User: The target is a four helix bundle protein from a Flavobacteriales bacterium, possibly a single domain of it: MPLHFDNVRKAVHAMLNDVVEQGFKHSLEFPNDSESAHKIIENANTSLTDIINFARKDNLMHNADVKQEAFRHTIKQAEKTSLKLLSEIQQMRRHQIMTKHKLKKSDLVTK

The starting binder is a nanobody: EVQLVESGGGLVQAGGSLRLSCVASGITGGLNAMAWYRQPPGNERDWVATIFNGETLSADSVKGRFTVSRDNAKNTLYLQMNSLEPEDTATYYCWDLLLNIWGQGTLVTVSS

Computed backbone of the complex, before any changes:
Amino acid sequence: MPLHFDNVRKAVHAMLNDVVEQGFKHSLEFPNDSESAHKIIENANTSLTDIINFARKDNLMHNADVKQEAFRHTIKQAEKTSLKLLSEIQQMRRHQIMTKHKLKKSDLVTK
Amino acid sequence: EVQLVESGGGLVQAGGSLRLSCVASGITGGLNAMAWYRQPPGNERDWVATIFNGETLSADSVKGRFTVSRDNAKNTLYLQMNSLEPEDTATYYCWDLLLNIWGQGTLVTVSS
Repeated sequence: MPLHFDNVRKAVHAMLNDVVEQGFKHSLEFPNDSESAHKIIENANTSLTDIINFARKDNLMHNADVKQEAFRHTIKQAEKTSLKLLSEIQQMRRHQIMTKHKLKKSDLVTK
Repeated sequence: EVQLVESGGGLVQAGGSLRLSCVASGITGGLNAMAWYRQPPGNERDWVATIFNGETLSADSVKGRFTVSRDNAKNTLYLQMNSLEPEDTATYYCWDLLLNIWGQGTLVTVSS
């Protein structure tokens, strides 16, 4: 299935939106992580925007097969990057849930 | 083409208030994922506040004092700053989180 630059750009932007959304939702639920979550959002923006810019340069290629392979590589690179950043957010979430559970047990013990 | 232009900075005494504006041009569909950052003199840019899909958050250092709002009809993001402290002295920037677009900044100086 042929990829056009617009398809690549839209896919990478959707990945960026997912990281931003998950980082922001985490910050709403666990405000103490807001600074750390915003660092992840900044990293996502920088990394995924750079990937789009490389794809924009690749779009100038004349050889269709080479361009298609470059676009497929770009999508895989963006997926790898977004999944890593989402995993970082999930790690923060697991830590907060464990900490919240520990405090709840402590309250019960002191009664 | 999308551009962000901040305004409203200036010199204000401690305890005072300012409202910053960030006017966006070329954006359609509203200001759904926007943030305010600040860069104190000689320091790195720090996160101040974010609005995402109508929900807002602020950094602990400004919580209760700064409020983010928007007027989609005017394509304008606002930062209402109350109870200003000398530590709030910085150049303030608006940022589009999804487009990676920064404004030029507006300087806020808070004197004691």

Where does it sit?

Model: It lies against the target's helices, around Asn17, Val20, Glu21, Phe24 and Leu28 in one stretch and His38, Ile41, Glu42 and Asn45 in another. Numbering is sequential along each chain, with no antibody scheme. All structures and outcomes here are computed, not measured.

User: What does p.Thr50Tyr do in the nanobody's CDR2?

Model: Predicted binding is much weaker, so the parent sequence, the best design so far, stays. Thr50 rests against target Phe24 and His38 and hydrogen-bonds to the histidine. The variant has no reliable pose, perhaps because tyrosine is too large to put its hydroxyl in the same place.

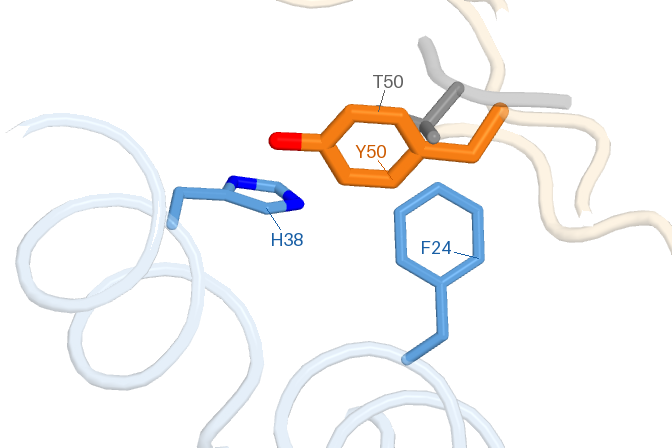
The p.Thr50Tyr site with target Phe24 and His38, showing the old side chain in gray, the new in orange and target residues in blue. Each close-up shows one of several predicted models, with close polar atoms joined by dashes; some don't hold up in repeat predictions, and the text doesn't count them.

User: And p.Glu55Phe with p.Thr56Lys?

Model: The pair is predicted to be strongly deleterious. In the parent sequence, Glu55 lies against target Phe24 and Leu28, which Thr56 only grazes. The variant cannot be placed with confidence, and this result cannot separate the two mutations.

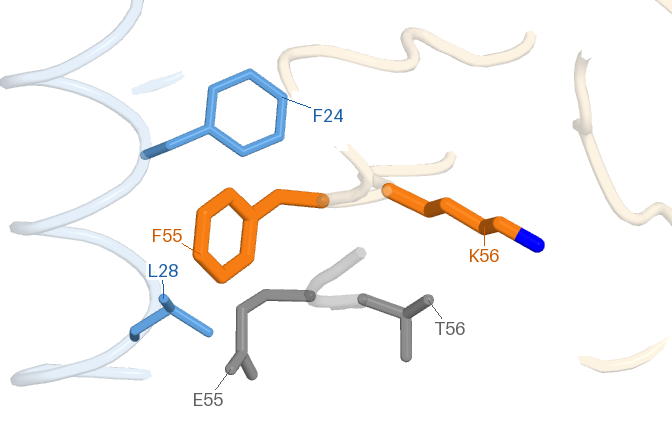
Mutations p.Glu55Phe and p.Thr56Lys beside target Phe24 and Leu28.

User: What about p.Glu55Phe alone?

Model: Predicted affinity again decreases sharply, with no dependable pose, so the lysine is not needed for the loss. Target Phe24 and Leu28 are hydrophobic, but a rigid ring may fit poorly beside them.

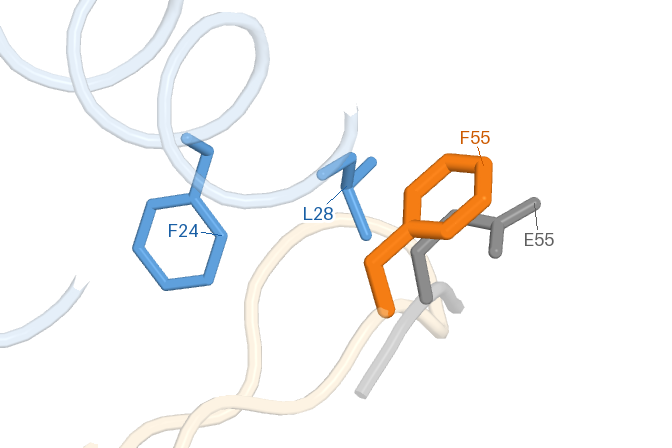
The p.Glu55Phe mutation with target Phe24 and Leu28.

User: How does p.Phe52Arg with p.Leu57Val fare?

Model: Predicted binding is stronger, and this becomes the parent sequence. Phe52 touches target Val20, Glu21 and Phe24, whereas Arg52 keeps only the latter two. Val57 retains leucine's contacts with target Phe24, Ser27 and Leu28. A positive charge near Glu21 plausibly helps, but neither mutation can be credited alone.

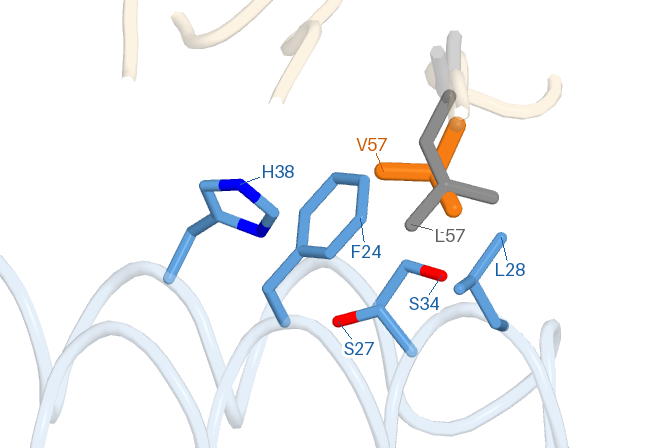
The p.Leu57Val mutation among target Phe24, Ser27, Leu28, Ser34 and His38.

User: In CDR3, what comes of p.Leu99Asn?

Model: It is predicted to be neutral and is not kept. Leu99 has no stable target contact, and asparagine just brushes target His13. Binder Leu97 loses its contact with target Val20, and binder Asn100 its hydrogen bond to target Thr49, at no evident cost.

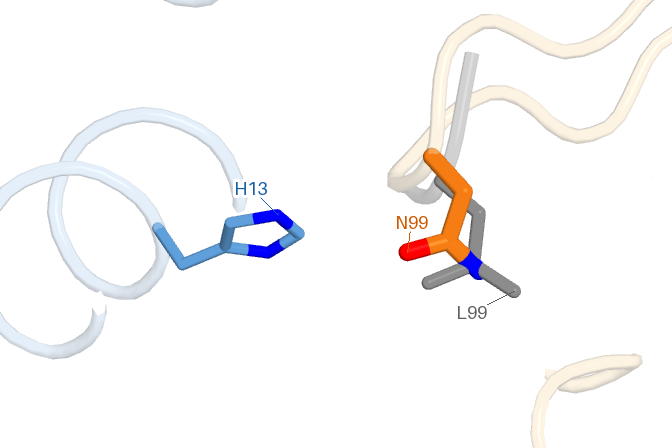
The p.Leu99Asn mutation near target His13.

User: And p.Leu98Phe?

Model: Predicted affinity decreases. Leu98 sits against target Asn17 and Val20. Phenylalanine adds target Leu16 and a backbone hydrogen bond to Asn45, and binder Arg52 and Asn100 gain hydrogen bonds too. However, Arg52 loses its packing against target Glu21, and Asn100 its bond to target Thr49. The ring may disturb its neighbors more than the new contacts repay.

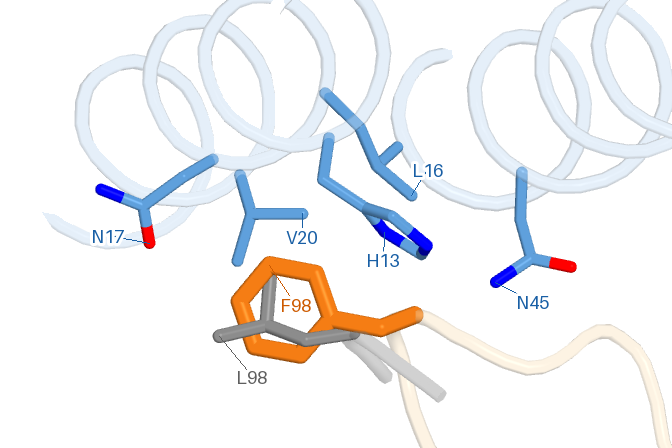
The p.Leu98Phe mutation with target His13, Leu16, Asn17, Val20 and Asn45.

User: What if p.Glu55Arg reverses that residue's charge?

Model: Predicted binding is essentially unchanged, so the parent sequence stands. Arginine touches target Phe24 and Leu28 as glutamate does, while binder Arg52 gains a hydrogen bond to target Asn17. The sign of the charge seems to matter little here.

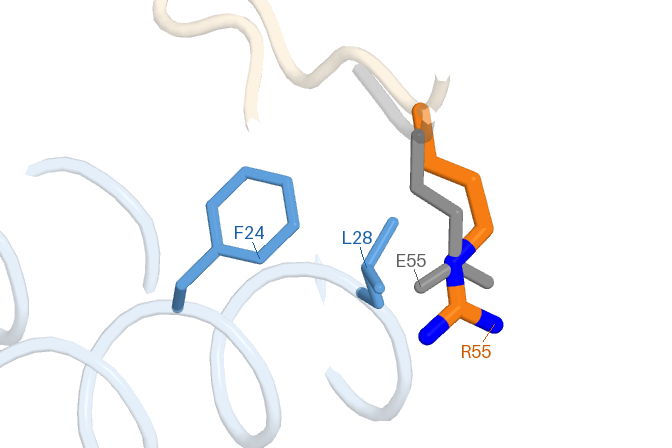
The p.Glu55Arg mutation beside target Phe24 and Leu28.

User: How about p.Leu98His?

Model: This one is predicted to be harmful. Histidine keeps leucine's contact with target Asn17 but loses Val20, and binder Arg52 again stops packing against target Glu21. A polar ring is probably a poor partner for valine's methyl groups.

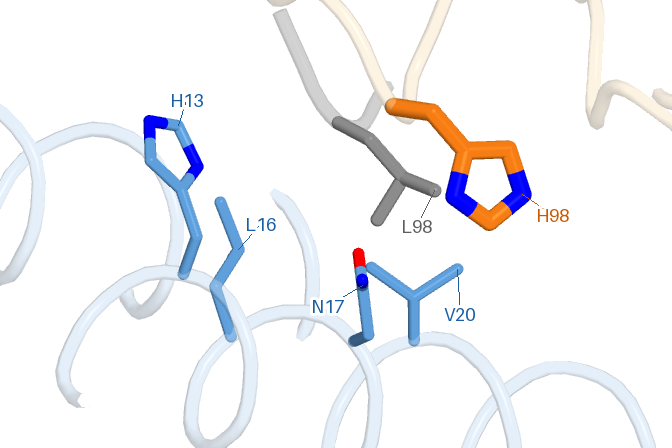
The p.Leu98His mutation with target His13, Leu16, Asn17 and Val20.

User: Does p.Leu99Ala make a difference?

Model: It is predicted to be harmless, though no improvement, and Leu99 stays. Neither side chain touches the target consistently, which probably explains the tolerance.

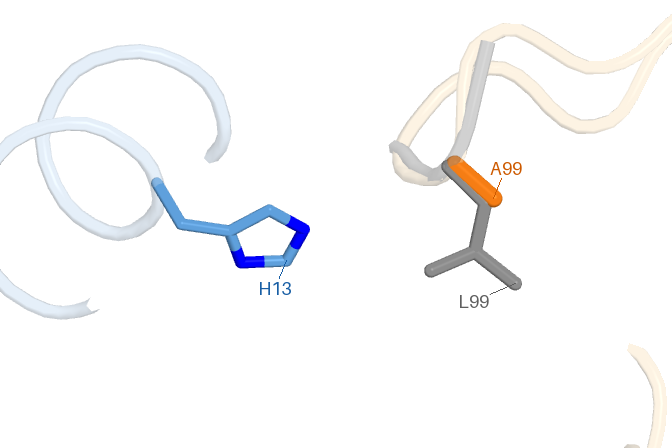
The p.Leu99Ala mutation near target His13.

User: In CDR1, what does p.Ala33Trp do?

Model: Predicted binding is weaker. Alanine scarcely reaches target Val20, while tryptophan covers Val20, Glu21 and Phe24. Binder Arg52 and Leu97 lose their packing against Glu21 and Val20 respectively, suggesting that the large ring takes space they were using.

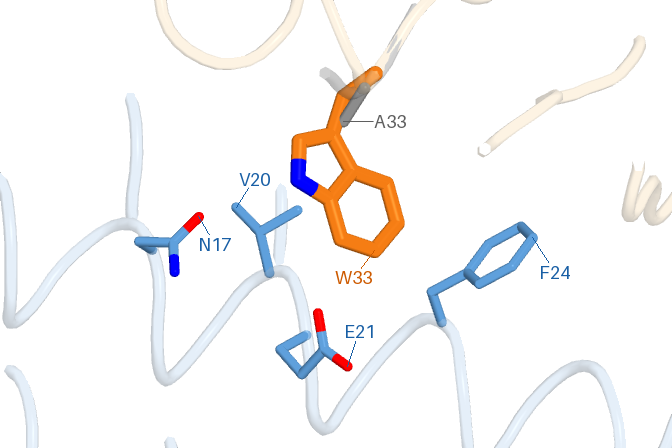
The p.Ala33Trp mutation with target Asn17, Val20, Glu21 and Phe24.

User: And p.Thr50Leu together with p.Asn100Lys?

Model: Predicted affinity decreases greatly, and no convincing pose emerges. Leucine cannot make Thr50's hydrogen bond to target His38, and lysine replaces an amide that bonds to target Asn45 and Thr49. Either change could be responsible, or both.

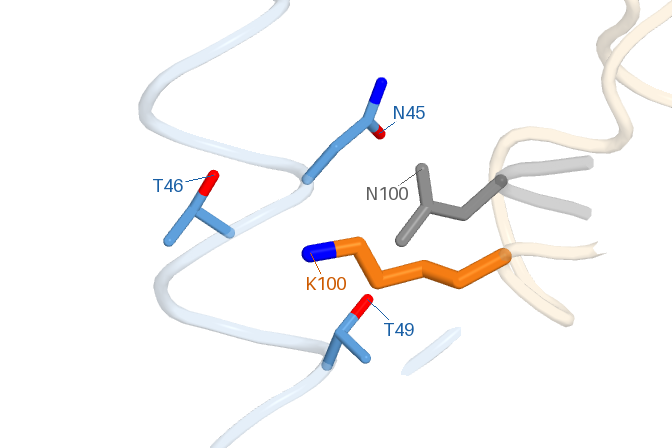
The p.Asn100Lys mutation with target Asn45, Thr46 and Thr49.

User: What happens with p.Ala33Leu?

Model: It is predicted to be beneficial and joins the parent sequence. Where alanine skims target Val20, leucine reaches Phe24. Binder Leu98 gains a backbone hydrogen bond to target Asn17 and contact with Glu21, and binder Asn100 bonds to the backbone of target Asn45. Binder Thr50, Arg52 and Glu55 each lose some packing, though Arg52 now holds target Glu21 through a salt bridge. Leucine seems to fill space without tryptophan's crowding.

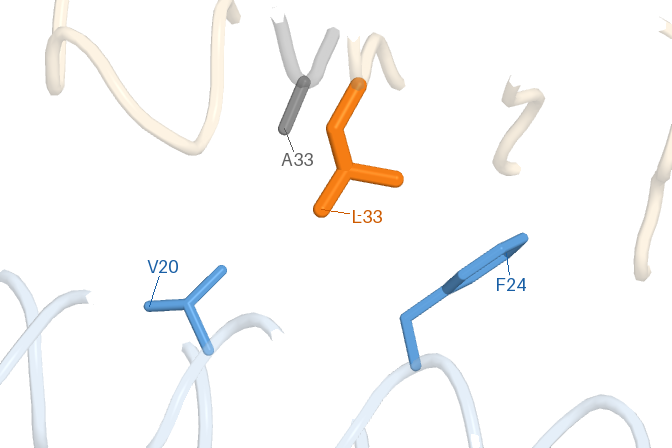
The p.Ala33Leu mutation beside target Val20 and Phe24.

User: From there, what about p.Arg52Tyr with p.Leu97Met?

Model: Predicted binding is far weaker. Tyrosine keeps target Phe24 but gives up the Glu21 salt bridge. Methionine still touches target Val20 and Ile41 but lacks Leu97's backbone hydrogen bond to Asn45. Binder Leu98 also loses its bond to target Asn17 and its contacts with Val20 and Glu21. Small gains elsewhere apparently cannot compensate, and the blame cannot be divided.

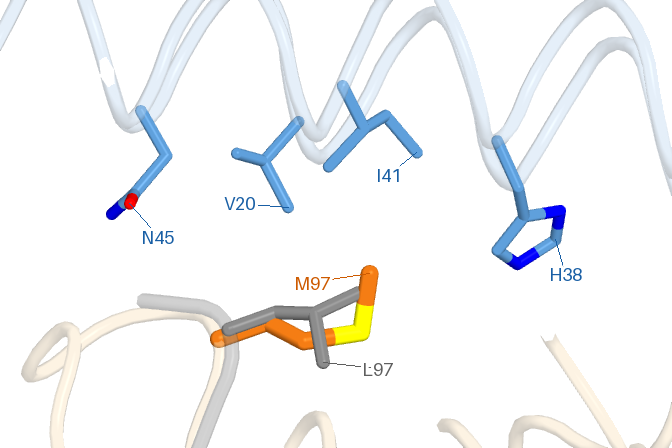
The p.Leu97Met mutation with target Val20, His38, Ile41 and Asn45.

User: And p.Leu97Val with p.Leu98Val?

Model: Together they are predicted to be very harmful. Val97 keeps target Val20 and the backbone bond to Asn45 but loses Ile41. Val98 still touches target Asn17 but loses the hydrogen bond to it, along with Val20 and Glu21. The shorter side chains probably cannot span this surface, though their separate effects are unknown.

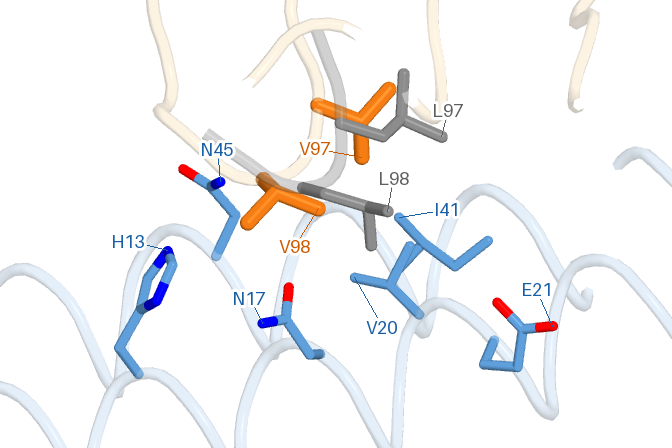
Mutations p.Leu97Val and p.Leu98Val with target His13, Asn17, Val20, Glu21, Ile41 and Asn45.

User: What does p.Thr50Val do?

Model: Predicted affinity decreases steeply, and the variant has no trustworthy pose. Valine is nearly threonine's shape, with a methyl replacing the hydroxyl. That points to the hydrogen bond with target His38 as important, beyond simply fitting against Phe24.

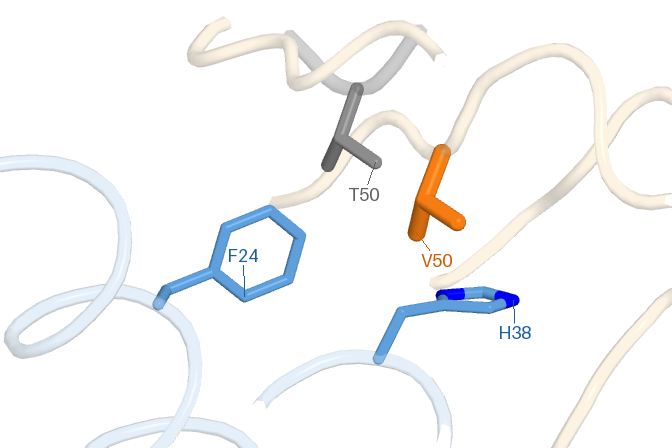
The p.Thr50Val mutation with target Phe24 and His38.

User: How does p.Arg52Trp with p.Val57Ile turn out?

Model: The combination is predicted to be highly deleterious. The pose shifts, and neither new residue holds a lasting target contact. Arg52's interactions with target Glu21 and Phe24 disappear, as do Val57's with Ser27 and Leu28, and binder Leu33, Trp95 and Leu98 lose contacts too. Added bulk or lost charge may be responsible, but neither mutation is isolated.

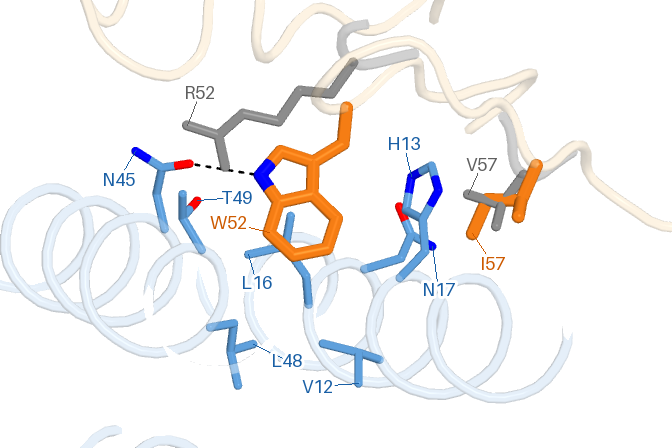
Mutations p.Arg52Trp and p.Val57Ile, with the old binder laid onto the new pose and target Val12, His13, Leu16, Asn17, Asn45, Leu48 and Thr49 drawn.

User: And p.Glu55Leu?

Model: Predicted affinity stays about level, so Glu55 remains. Both side chains touch target Leu28. Since glutamate, arginine and leucine are all tolerated, phenylalanine's problem is probably shape rather than hydrophobicity.

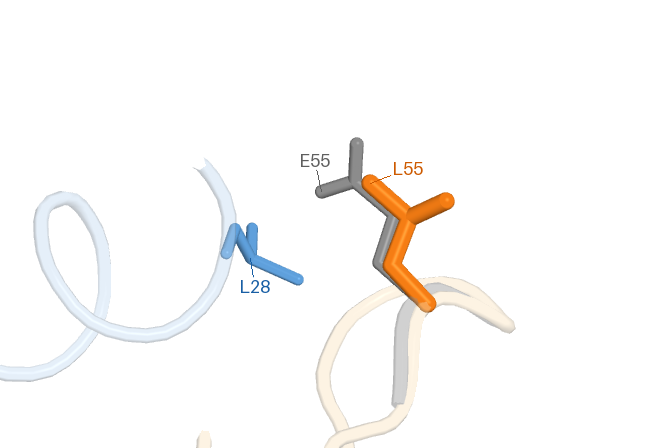
The p.Glu55Leu mutation beside target Leu28.

User: Which design comes out best overall?

Model: The one carrying p.Ala33Leu, p.Phe52Arg and p.Leu57Val, whose predicted binding is much stronger than at the start, with a confidently modelled interface: EVQLVESGGGLVQAGGSLRLSCVASGITGGLNLMAWYRQPPGNERDWVATIRNGETVSADSVKGRFTVSRDNAKNTLYLQMNSLEPEDTATYYCWDLLLNIWGQGTLVTVSS

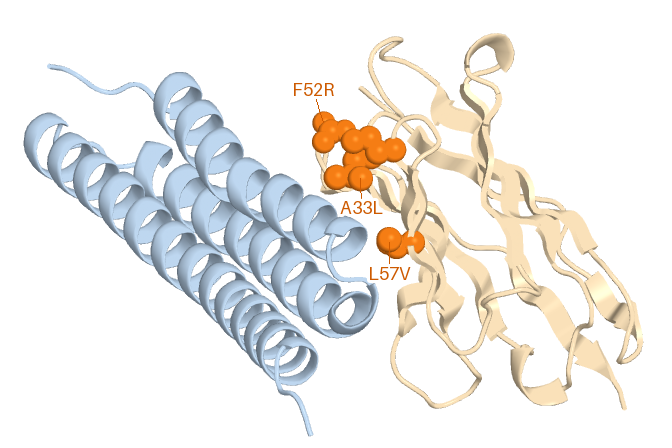
The final complex, with the target pale blue, the binder pale orange and side chains that differ from the start as orange spheres.

User: So what does this target want from a binder?

Model: The predictions favor medium-sized aliphatic side chains on its hydrophobic surface: binder Leu33 against target Phe24, Leu97 against Val20 and Ile41, and Leu98 against Val20. Valine at binder position 57 suits target Ser27 and Leu28, though it appears only alongside Arg52.

They also favor well-placed polar partners: binder Thr50 for target His38, Arg52 for Glu21, and Asn100 for Asn45 and Thr49. Only Thr50's role is probed by single mutations that lose the pose, and the other two are replaced only in pairs. Binder Tyr37, Trp47 and Trp95 cover the target from Ser34 to Asn45 but are never varied.

Binder position 99 is tolerant, and 55 accepts either charge or leucine. The predictions argue against removing Thr50's hydroxyl, shortening both Leu97 and Leu98, or introducing the aromatic rings tried at 33, 50, 55 and 98, even where they add contacts.